# A minibinder at the surface of an IrrE N-terminal-like domain

The target was an IrrE N-terminal-like domain-containing protein from Bifidobacterium, possibly represented by a single domain: MQKGSRQTGSLSIDSTQHASAFGAANQAGSFHITGGCSLDSFLDRAGREHIRVIEQPLPNGLCGAWHEASRTIFLHDRLNQRQRRCTLCHELIHARHHDPGCGSQYGVRCERRCRRETALALISPVDYGMAETVYEGNTWMMAVELGVTIQVLEDYRQLLYDSGVCAQ

The starting design was a 66-residue minibinder: SRIEELLEKAKSYPEGSPERKEYIDQIGEEIRKNLGNPEAIYEFIRLLAENPDLIPLTFYPKSLLQ

The two are predicted to dock like this:
């Protein structure tokens, strides 16, 4: 079912060796990996789960939103491909957790959890380590190589820092 | 407008109260009823963004994307 999409820069979260190390985290803290982590795979998952995806202009300051009651994802219609991929992944994770919105007492916690799970879903440890070596820590080049936004890469680095793996 | 009326009512009750939750739920229903109208959705989200404690949606800000 893989469309002829590029293999470069895509997250290989479900590729061989590192999938085993992060498999539990992906299942417990992120959506189940079926069909990979490409933009097309996320759109397919939304369709299978009966989640409506609406791309339209949004007010300044917003690139995406999740509305639990209608099971609807809103995406800003002016996002580039990396932004769309990361934003759609982020909103699908809210959908998996049935997050009720910013007005709930859990809004900050839900958003922080969602950002951590997005980073784990989109960046594998193998791909991260290789990109770090090749680009010598250049954040922008690494984000491009990994197919993510800078914010997602920085969230991944925060996970490493919080775990005691890297203090850099 | 109906959203503005609901926002005013929700604000009149304490955070976490069942009355506030009921009005937040009604705001969510107005969103659901208007999913086919992009201009209405844009306006609803704009008004809700000014009232962050009352939003029945999770918002992802643009400032986080680069």
């Amino acid at each position: 079912m893989q469309k002829g999409s590029r293999q470069t820069g895509s997250l290989s979260i479900d590729s061989t060796q590192h999938a085993s190390a992060f498999g539990a985290a992906n299942q417990a803290g992120s959506f189940h990996i079926t069909g990979g982590c490409s933009l097309d795979s996320f759109l397919d998952r939304a369709g299978r789960e009966h989640i409506r995806v609406i791309e339209q202009p949004l007010p300044n300051g917003l690139c995406g939103a999740w509305h639990e009651a209608s099971r609807t994802i809103f995406l800003h219609d002016r996002l580039n491909q990396r932004q769309r991929r990361c934003t759609l992944c982020h909103e699908l994770i809210h959908a998996r957790h049935h997050d009720p919105g910013c007005g709930s007492q859990y809004g900050v916690r839900c958003e922080r959890r969602c950002r951590r799970e997005t980073a784990l879903a989109l960046i594998s440890p193998v791909d991260y380590g290789m990109a770090e070596t090749v680009y010598e820590g250049n954040t922008w080049m690494m984000a491009v190589e990994l197919g993510v936004t800078i914010q997602v890469l920085e969230d991944y680095r925060q996970l490493l820092y919080d775990s005691g793996v890297c203090a850099q | 407008s109906r959203i503005e009326e609901l926002l005013e009512k929700a604000k009149s009750y304490p955070e976490g109260s069942p009355e506030r939750k009921e009005y937040i739920d009604q705001i969510g229903e107005e969103i659901r009823k208007n999913l086919g109208n992009p201009e209405a959705i844009y306006e609803f989200i704009r008004l809700l963004a000014e009232n962050p404690d009352l939003i029945p949606l999770t918002f992802y800000p643009k400032s986080l994307l680069q």

The site spanned a strand surface of the target, including I54, Q56, H67 and F74, and the neighbouring loops around P59 and C102. The binder covered one side with its second and third helices. On the other, its C-terminal segment formed a short strand whose backbone paired with the target's G64, W66 and C102.

All structures here were computed, so every effect on binding is a prediction rather than a measurement. Each round was compared with the baseline, the best design up to that point.

## Round 1: L35V

The sequence containing L35V was predicted to bind far more loosely. L35, in the loop between the binder's second and third helices, had rested against the target's R52, I54 and F74. With valine, no reliable binding arrangement emerged. Valine is also hydrophobic, but it is shorter and branches nearer the backbone, so it may have been unable to span this patch.

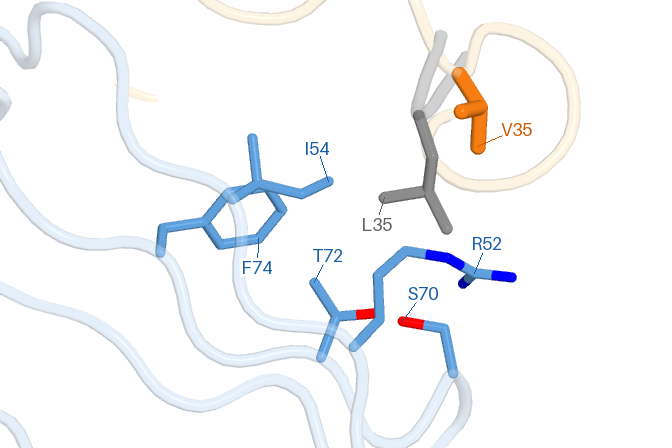
L35V overlaid on the earlier pose near target R52, I54 and F74, with the old side chain gray, the new one orange and target residues blue. Throughout, dashed lines are the polar contacts of just the one model drawn; the discussion ignores those that don't recur across predictions.

## Round 2: G28N

Against the baseline, the G28N variant won on predicted affinity. Glycine, in the binder's second helix, had only grazed the target's H67. Asparagine hydrogen-bonded to that histidine and lay against both it and A69. In this pose, the compact amide apparently outweighed the loss of two other contacts, binder R32 with target S70 and binder Y60 with target C63. G28N entered the baseline.

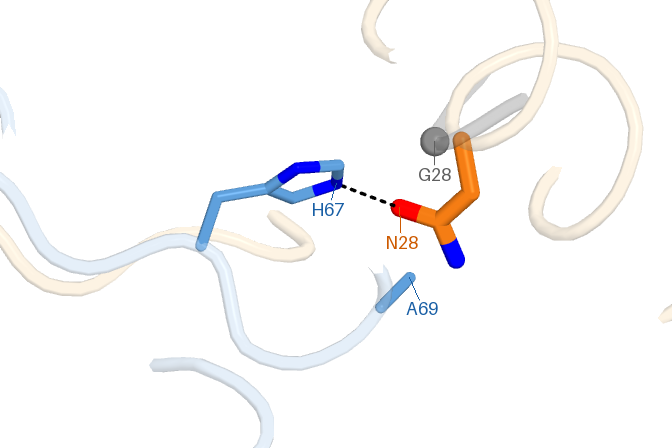
G28N beside target H67 and A69.

## Round 3: L35N, T58E and L64A

The variant with L35N, T58E and L64A was dropped, with much weaker predicted binding. It could not be placed on the target with confidence. Binder L35 had covered the patch around target I54 and F74, strand residue T58 had hydrogen-bonded to the backbone of target W66, and tail residue L64 had touched target Q151. Lost hydrophobic surface or an awkwardly placed charge could have been responsible, but the replacements were not separable.

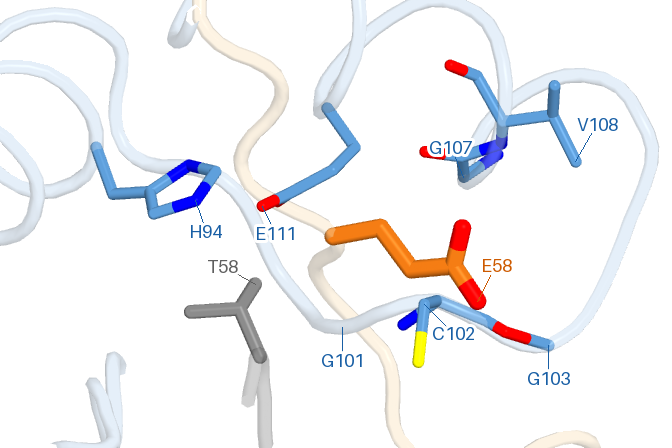
T58E overlaid on the earlier pose near target H94, G101 and E111.

## Round 4: N28Y

The complex bearing N28Y was expected to be far looser than the baseline. Tyrosine still met the target's H67, but lost asparagine's hydrogen bond to it and the contact with A69. The large ring probably suited this spot on the second helix poorly.

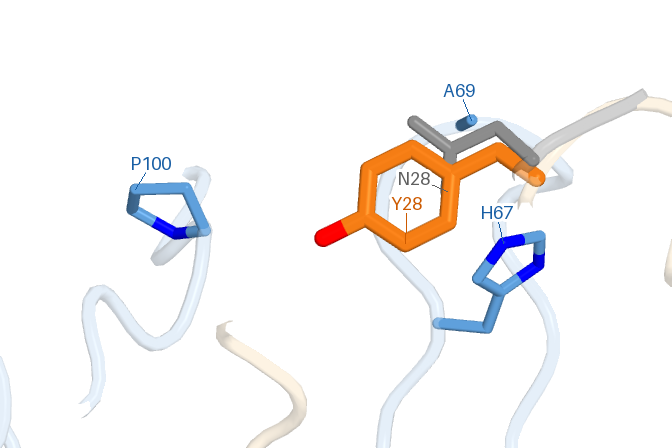
N28Y near target H67, A69 and P100.

## Round 5: P56Q

With P56Q, the modelled complex seemed about as tightly bound as before. At this position in the binder's strand, proline and glutamine alike only skirted the target's W66, H67, E68, P100 and G101. Binder F59 gained a contact with target C102, without evident benefit, and the baseline stood.

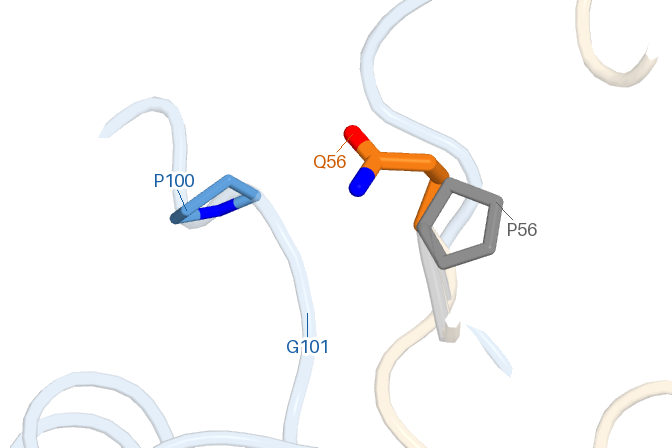
P56Q beside target P100 and G101.

## Round 6: I45H, L57M and L64V

The mutant combining I45H, L57M and L64V looked like a large step backward in predicted affinity. In the binder's third helix, I45 had lain against target P59 and F74. Strand residue L57 had met target W66, H67 and F74 and paired with the C102 backbone, while L64 had reached target Q151. The binder shifted, and none of the new residues held a consistent contact. No single replacement could be blamed.

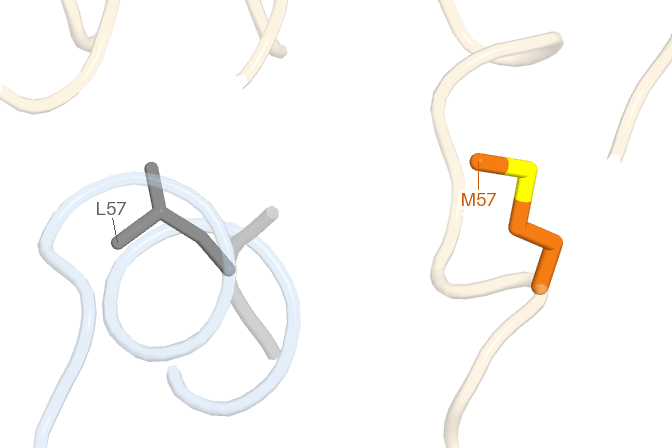
L57M with the old binder overlaid on the new pose, and no target residue near enough to draw.

## Round 7: L57K, P61D and L64W

The sequence containing L57K, P61D and L64W was predicted to bind far more loosely, and no dependable pose was found. Lysine put a charge where binder L57 had nestled among the target's W66, H67 and F74. Aspartate replaced a loop proline at the fringe of target G61 to C63, and tryptophan added bulk where leucine had met target Q151. Burying the lysine may have been costly, though that was not tested alone.

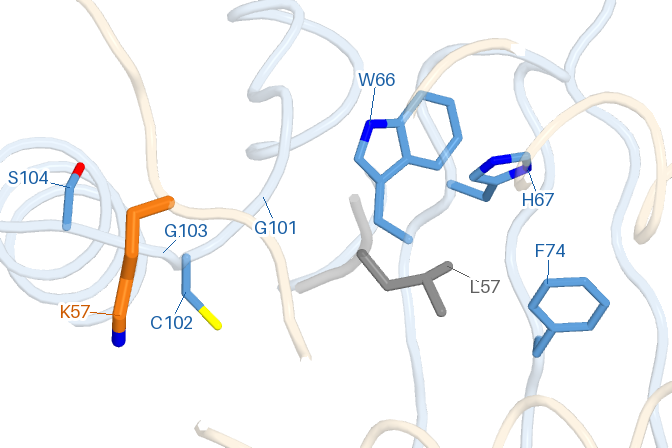
L57K overlaid on the earlier pose near target W66, H67 and F74.

## Round 8: P56Q, F59P and L65Y

Against the baseline, the variant with P56Q, F59P and L65Y won on predicted affinity, and all three were carried forward.

The pose shifted. Binder Q56 took over the backbone pairing with target W66 from binder T58, hydrogen-bonded to the backbone of target G101, and fitted against W66, H94, G101 and C102. Binder P52 now paired with target C102, while binder L57 lost that bond and its contact with target H67. The other two replacements gave up contacts: binder F59 had lain against target L62 and A65, which proline no longer did, and tyrosine kept none of L65's contacts with target C63, Q83 and T149.

The strand appeared to have slipped by two residues. Glutamine offers a backbone NH that proline lacks, which may have suited the new register. Because P56Q alone had made no clear difference, the gain belonged to the combination.

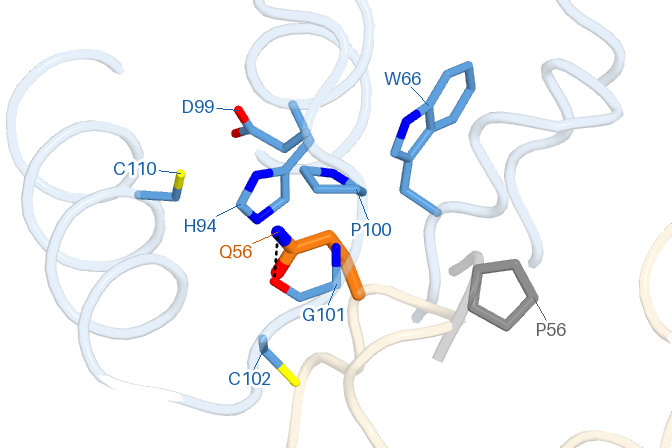
P56Q near target W66, H94, G101 and C102, with the old binder overlaid on the new pose.

## Round 9: I45V

The I45V variant brought no clear gain or loss in predicted binding and was not retained. The shorter side chain on the third helix kept target P59 but no longer reached F74. Binder I41 picked up target I54, while binder N28 and P38 lost close packing with target H67 and Q56, respectively. A slightly smaller hydrophobic residue seemed sufficient here.

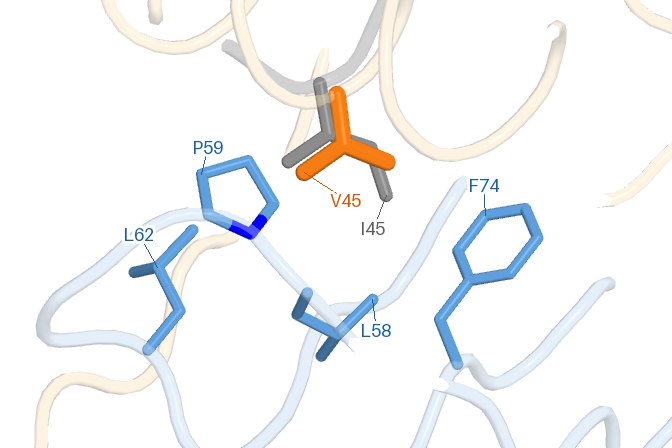
I45V near target L58, P59, L62 and F74.

## Round 10: N28G

The complex bearing N28G was expected to be tighter than the baseline, and the original glycine was reinstated. Asparagine's hydrogen bond to target H67 disappeared, and glycine merely brushed H67, A69 and S70. Elsewhere, binder I31 gained target S70 and binder P52 formed a backbone bond with target G103, although binder P38 and T58 lost packing with target Q56 and H90.

This reversed the preference of round 2. After the strand had moved, removing the side chain may have let the binder settle better, suggesting that asparagine's value depended on the pose.

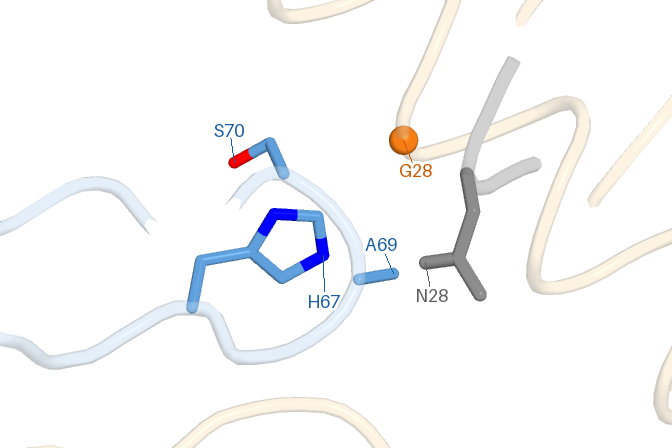
N28G beside target H67, A69 and S70.

## Round 11: I55M

With I55M, the complex was predicted to be far more loosely bound, and its geometry became uncertain. Just before the binder's strand, I55 had set its side chain against target A65 and H67 while its backbone bonded to P100 and C102. Methionine is longer and more flexible, and may have lacked the branched shape that supported both interactions.

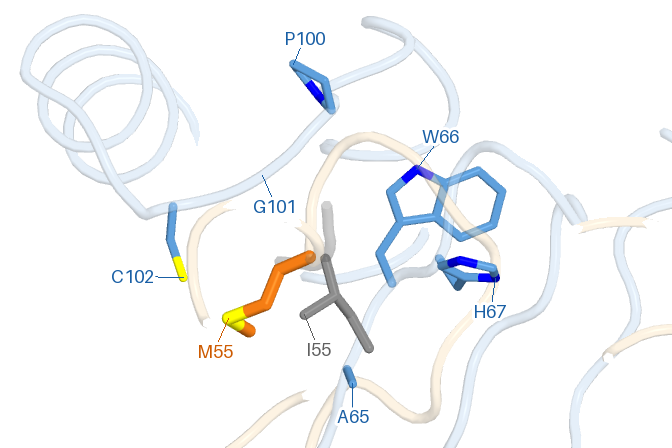
I55M overlaid on the earlier pose near target A65, H67, P100 and C102.

## Round 12: G28A, L35N and Y60F

The mutant with G28A, L35N and Y60F looked like a large step backward in modelled binding. The binder moved to a different surface. N35 hydrogen-bonded to target S124, whereas leucine had covered R52, I54 and F74. Binder F60 met target Y128 and V165, whereas tyrosine had lain along G61 to C63 and L79. Binder position 28 drifted from the vicinity of target H67 to that of V126. L35N was a plausible cause, given round 1, but was not isolated.

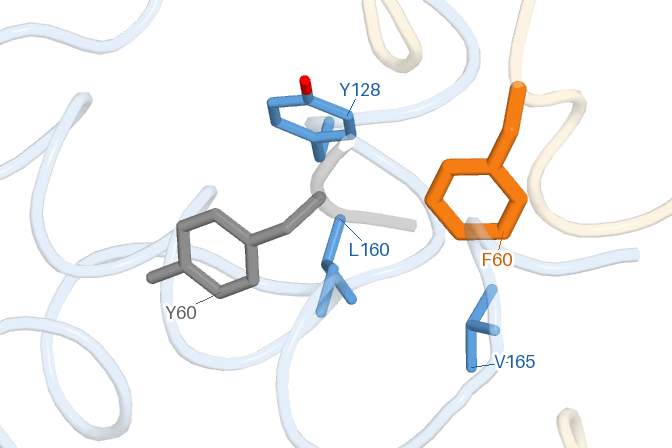
Y60F near target Y128, L160 and V165, with the old binder overlaid on the new pose.

## Round 13: P38H

The sequence containing P38H was predicted to bind far more loosely, with no trustworthy placement on the target. P38, at the start of the binder's third helix, had hydrogen-bonded through its backbone to target Q56. Histidine could in principle make that bond too, so the loss may have reflected proline's role in fixing the local backbone.

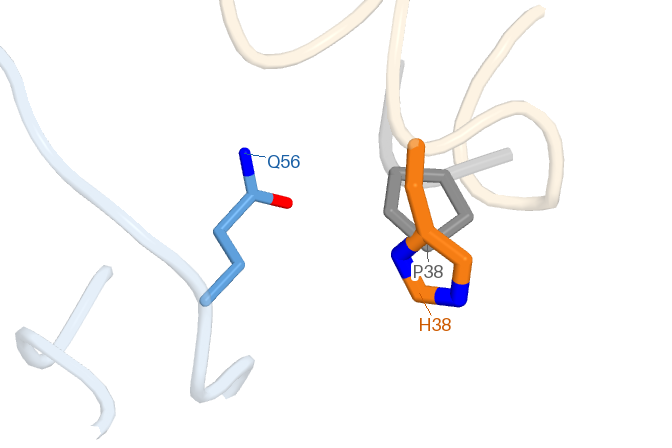
P38H beside target Q56.

## Round 14: L57S

Against the baseline, the L57S variant lost heavily on predicted affinity. In the new strand register, binder L57 had lain against target L62 and C102. Serine retained only a glancing contact with C102, the pose shifted, and binder P61 lost target Q151. A small polar side chain probably could not replace leucine's hydrophobic bridge between the two target loops.

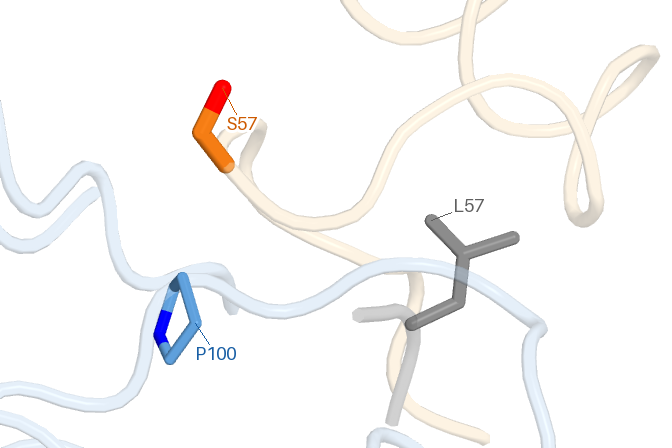
L57S near target P100, with the old binder overlaid on the new pose.

## Round 15: P38E

The P38E variant was dropped, its predicted binding being much weaker. No convincing pose remained to preserve the binder's backbone bond to target Q56. Glutamate and histidine differ in charge and shape, so their similar outcomes pointed to the loss of proline's rigidity as the shared cause.

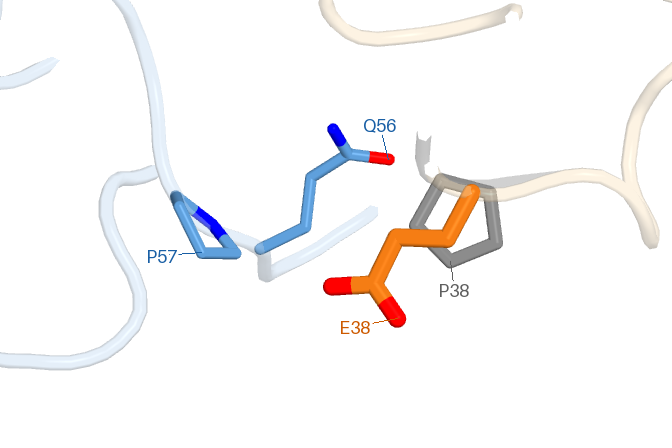
P38E overlaid on the earlier pose near target Q56 and P57.

## Round 16: I41S

The complex bearing I41S was expected to be far looser than the baseline, and it could not be modelled with confidence. I41 had projected from the binder's third helix onto target Q56 and F74. Serine presumably left the aromatic ring poorly covered and put a hydroxyl where a nonpolar surface fitted better.

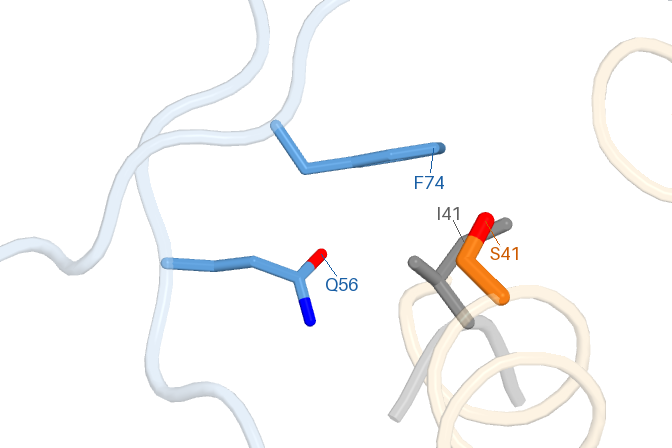
I41S overlaid on the earlier pose near target Q56 and F74.

## Round 17: T58I

With T58I, the complex seemed far more loosely bound in prediction, with no well-defined pose. Binder T58 had paired with the backbone of target C63 and G64 and hydrogen-bonded to target E91. Isoleucine keeps threonine's branching but exchanges its hydroxyl for a larger hydrocarbon group. It probably crowded the site and deprived the carboxylate of a partner.

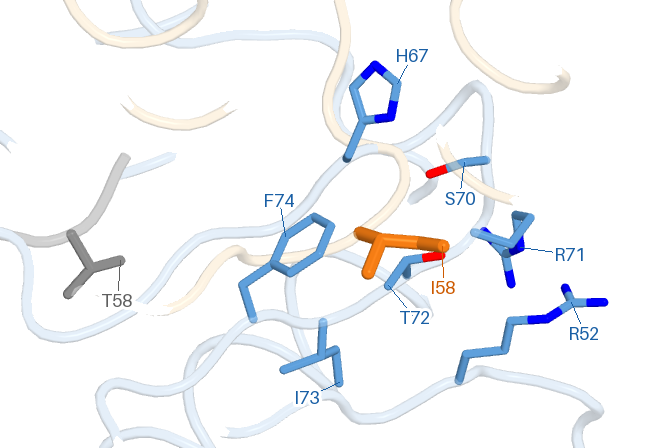
T58I overlaid on the earlier pose, with target R52, H67, S70 and F74 among the residues drawn.

## Round 18: L54Q

The L54Q mutant looked like a large step backward in predicted affinity. The direct contacts did not explain this, since both residues in this binder loop only grazed target H67, P100 and G101. However, binder L35 lost target R52 and I54, binder I31 moved from target H67 to T72, and binder F44 came against H67. Leucine may have helped position the binder's own helices.

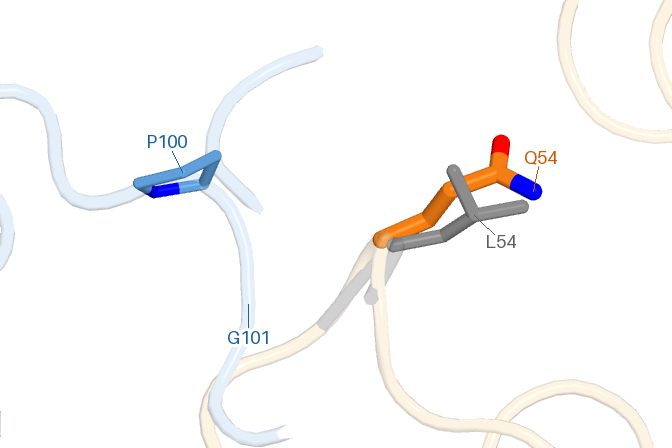
L54Q beside target P100 and G101.

## The resulting design

The best design was the baseline from round 10: SRIEELLEKAKSYPEGSPERKEYIDQIGEEIRKNLGNPEAIYEFIRLLAENPDLIQLTPYPKSLYQ

It differed from the start by P56Q, F59P and L65Y. Its modelled interface was confident, and its predicted binding was far better than that of the starting design.

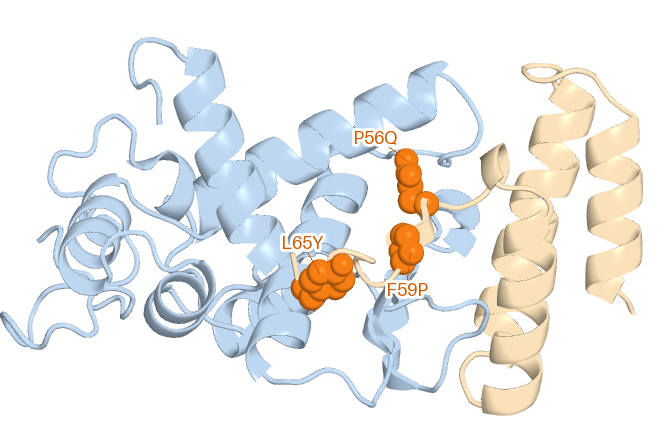
The final complex, with the target pale blue, the binder pale orange and side chains that differ from the start shown as orange spheres.

## What the target asked of a binder

The predictions favored hydrophobic cover for the target's I54 and F74 surface, supplied by leucine at binder position 35 and isoleucine at 41. Binder position 45, against target P59, accepted isoleucine or valine. Proline was preferred at binder position 38, where the backbone met target Q56.

They also favored an extended binder segment paired with the target's backbone. I55 lay against target A65 and H67, and Q56 fitted between target W66 and G101, in the register that arose together with P59 and Y65. L57 bridged target L62 and C102, and the hydroxyl of T58 served target E91. Backbone bonds from binder P52 and Y60 flanked this stretch.

The changes to avoid were small polar residues at binder positions 41 and 57, a polar replacement for the peripheral L54, loss of the hydroxyl at 58, and even the conservative L35V and I55M. At binder position 28, tyrosine was disfavored, and the choice between asparagine and glycine appeared to depend on the pose, with glycine preferred in the final one.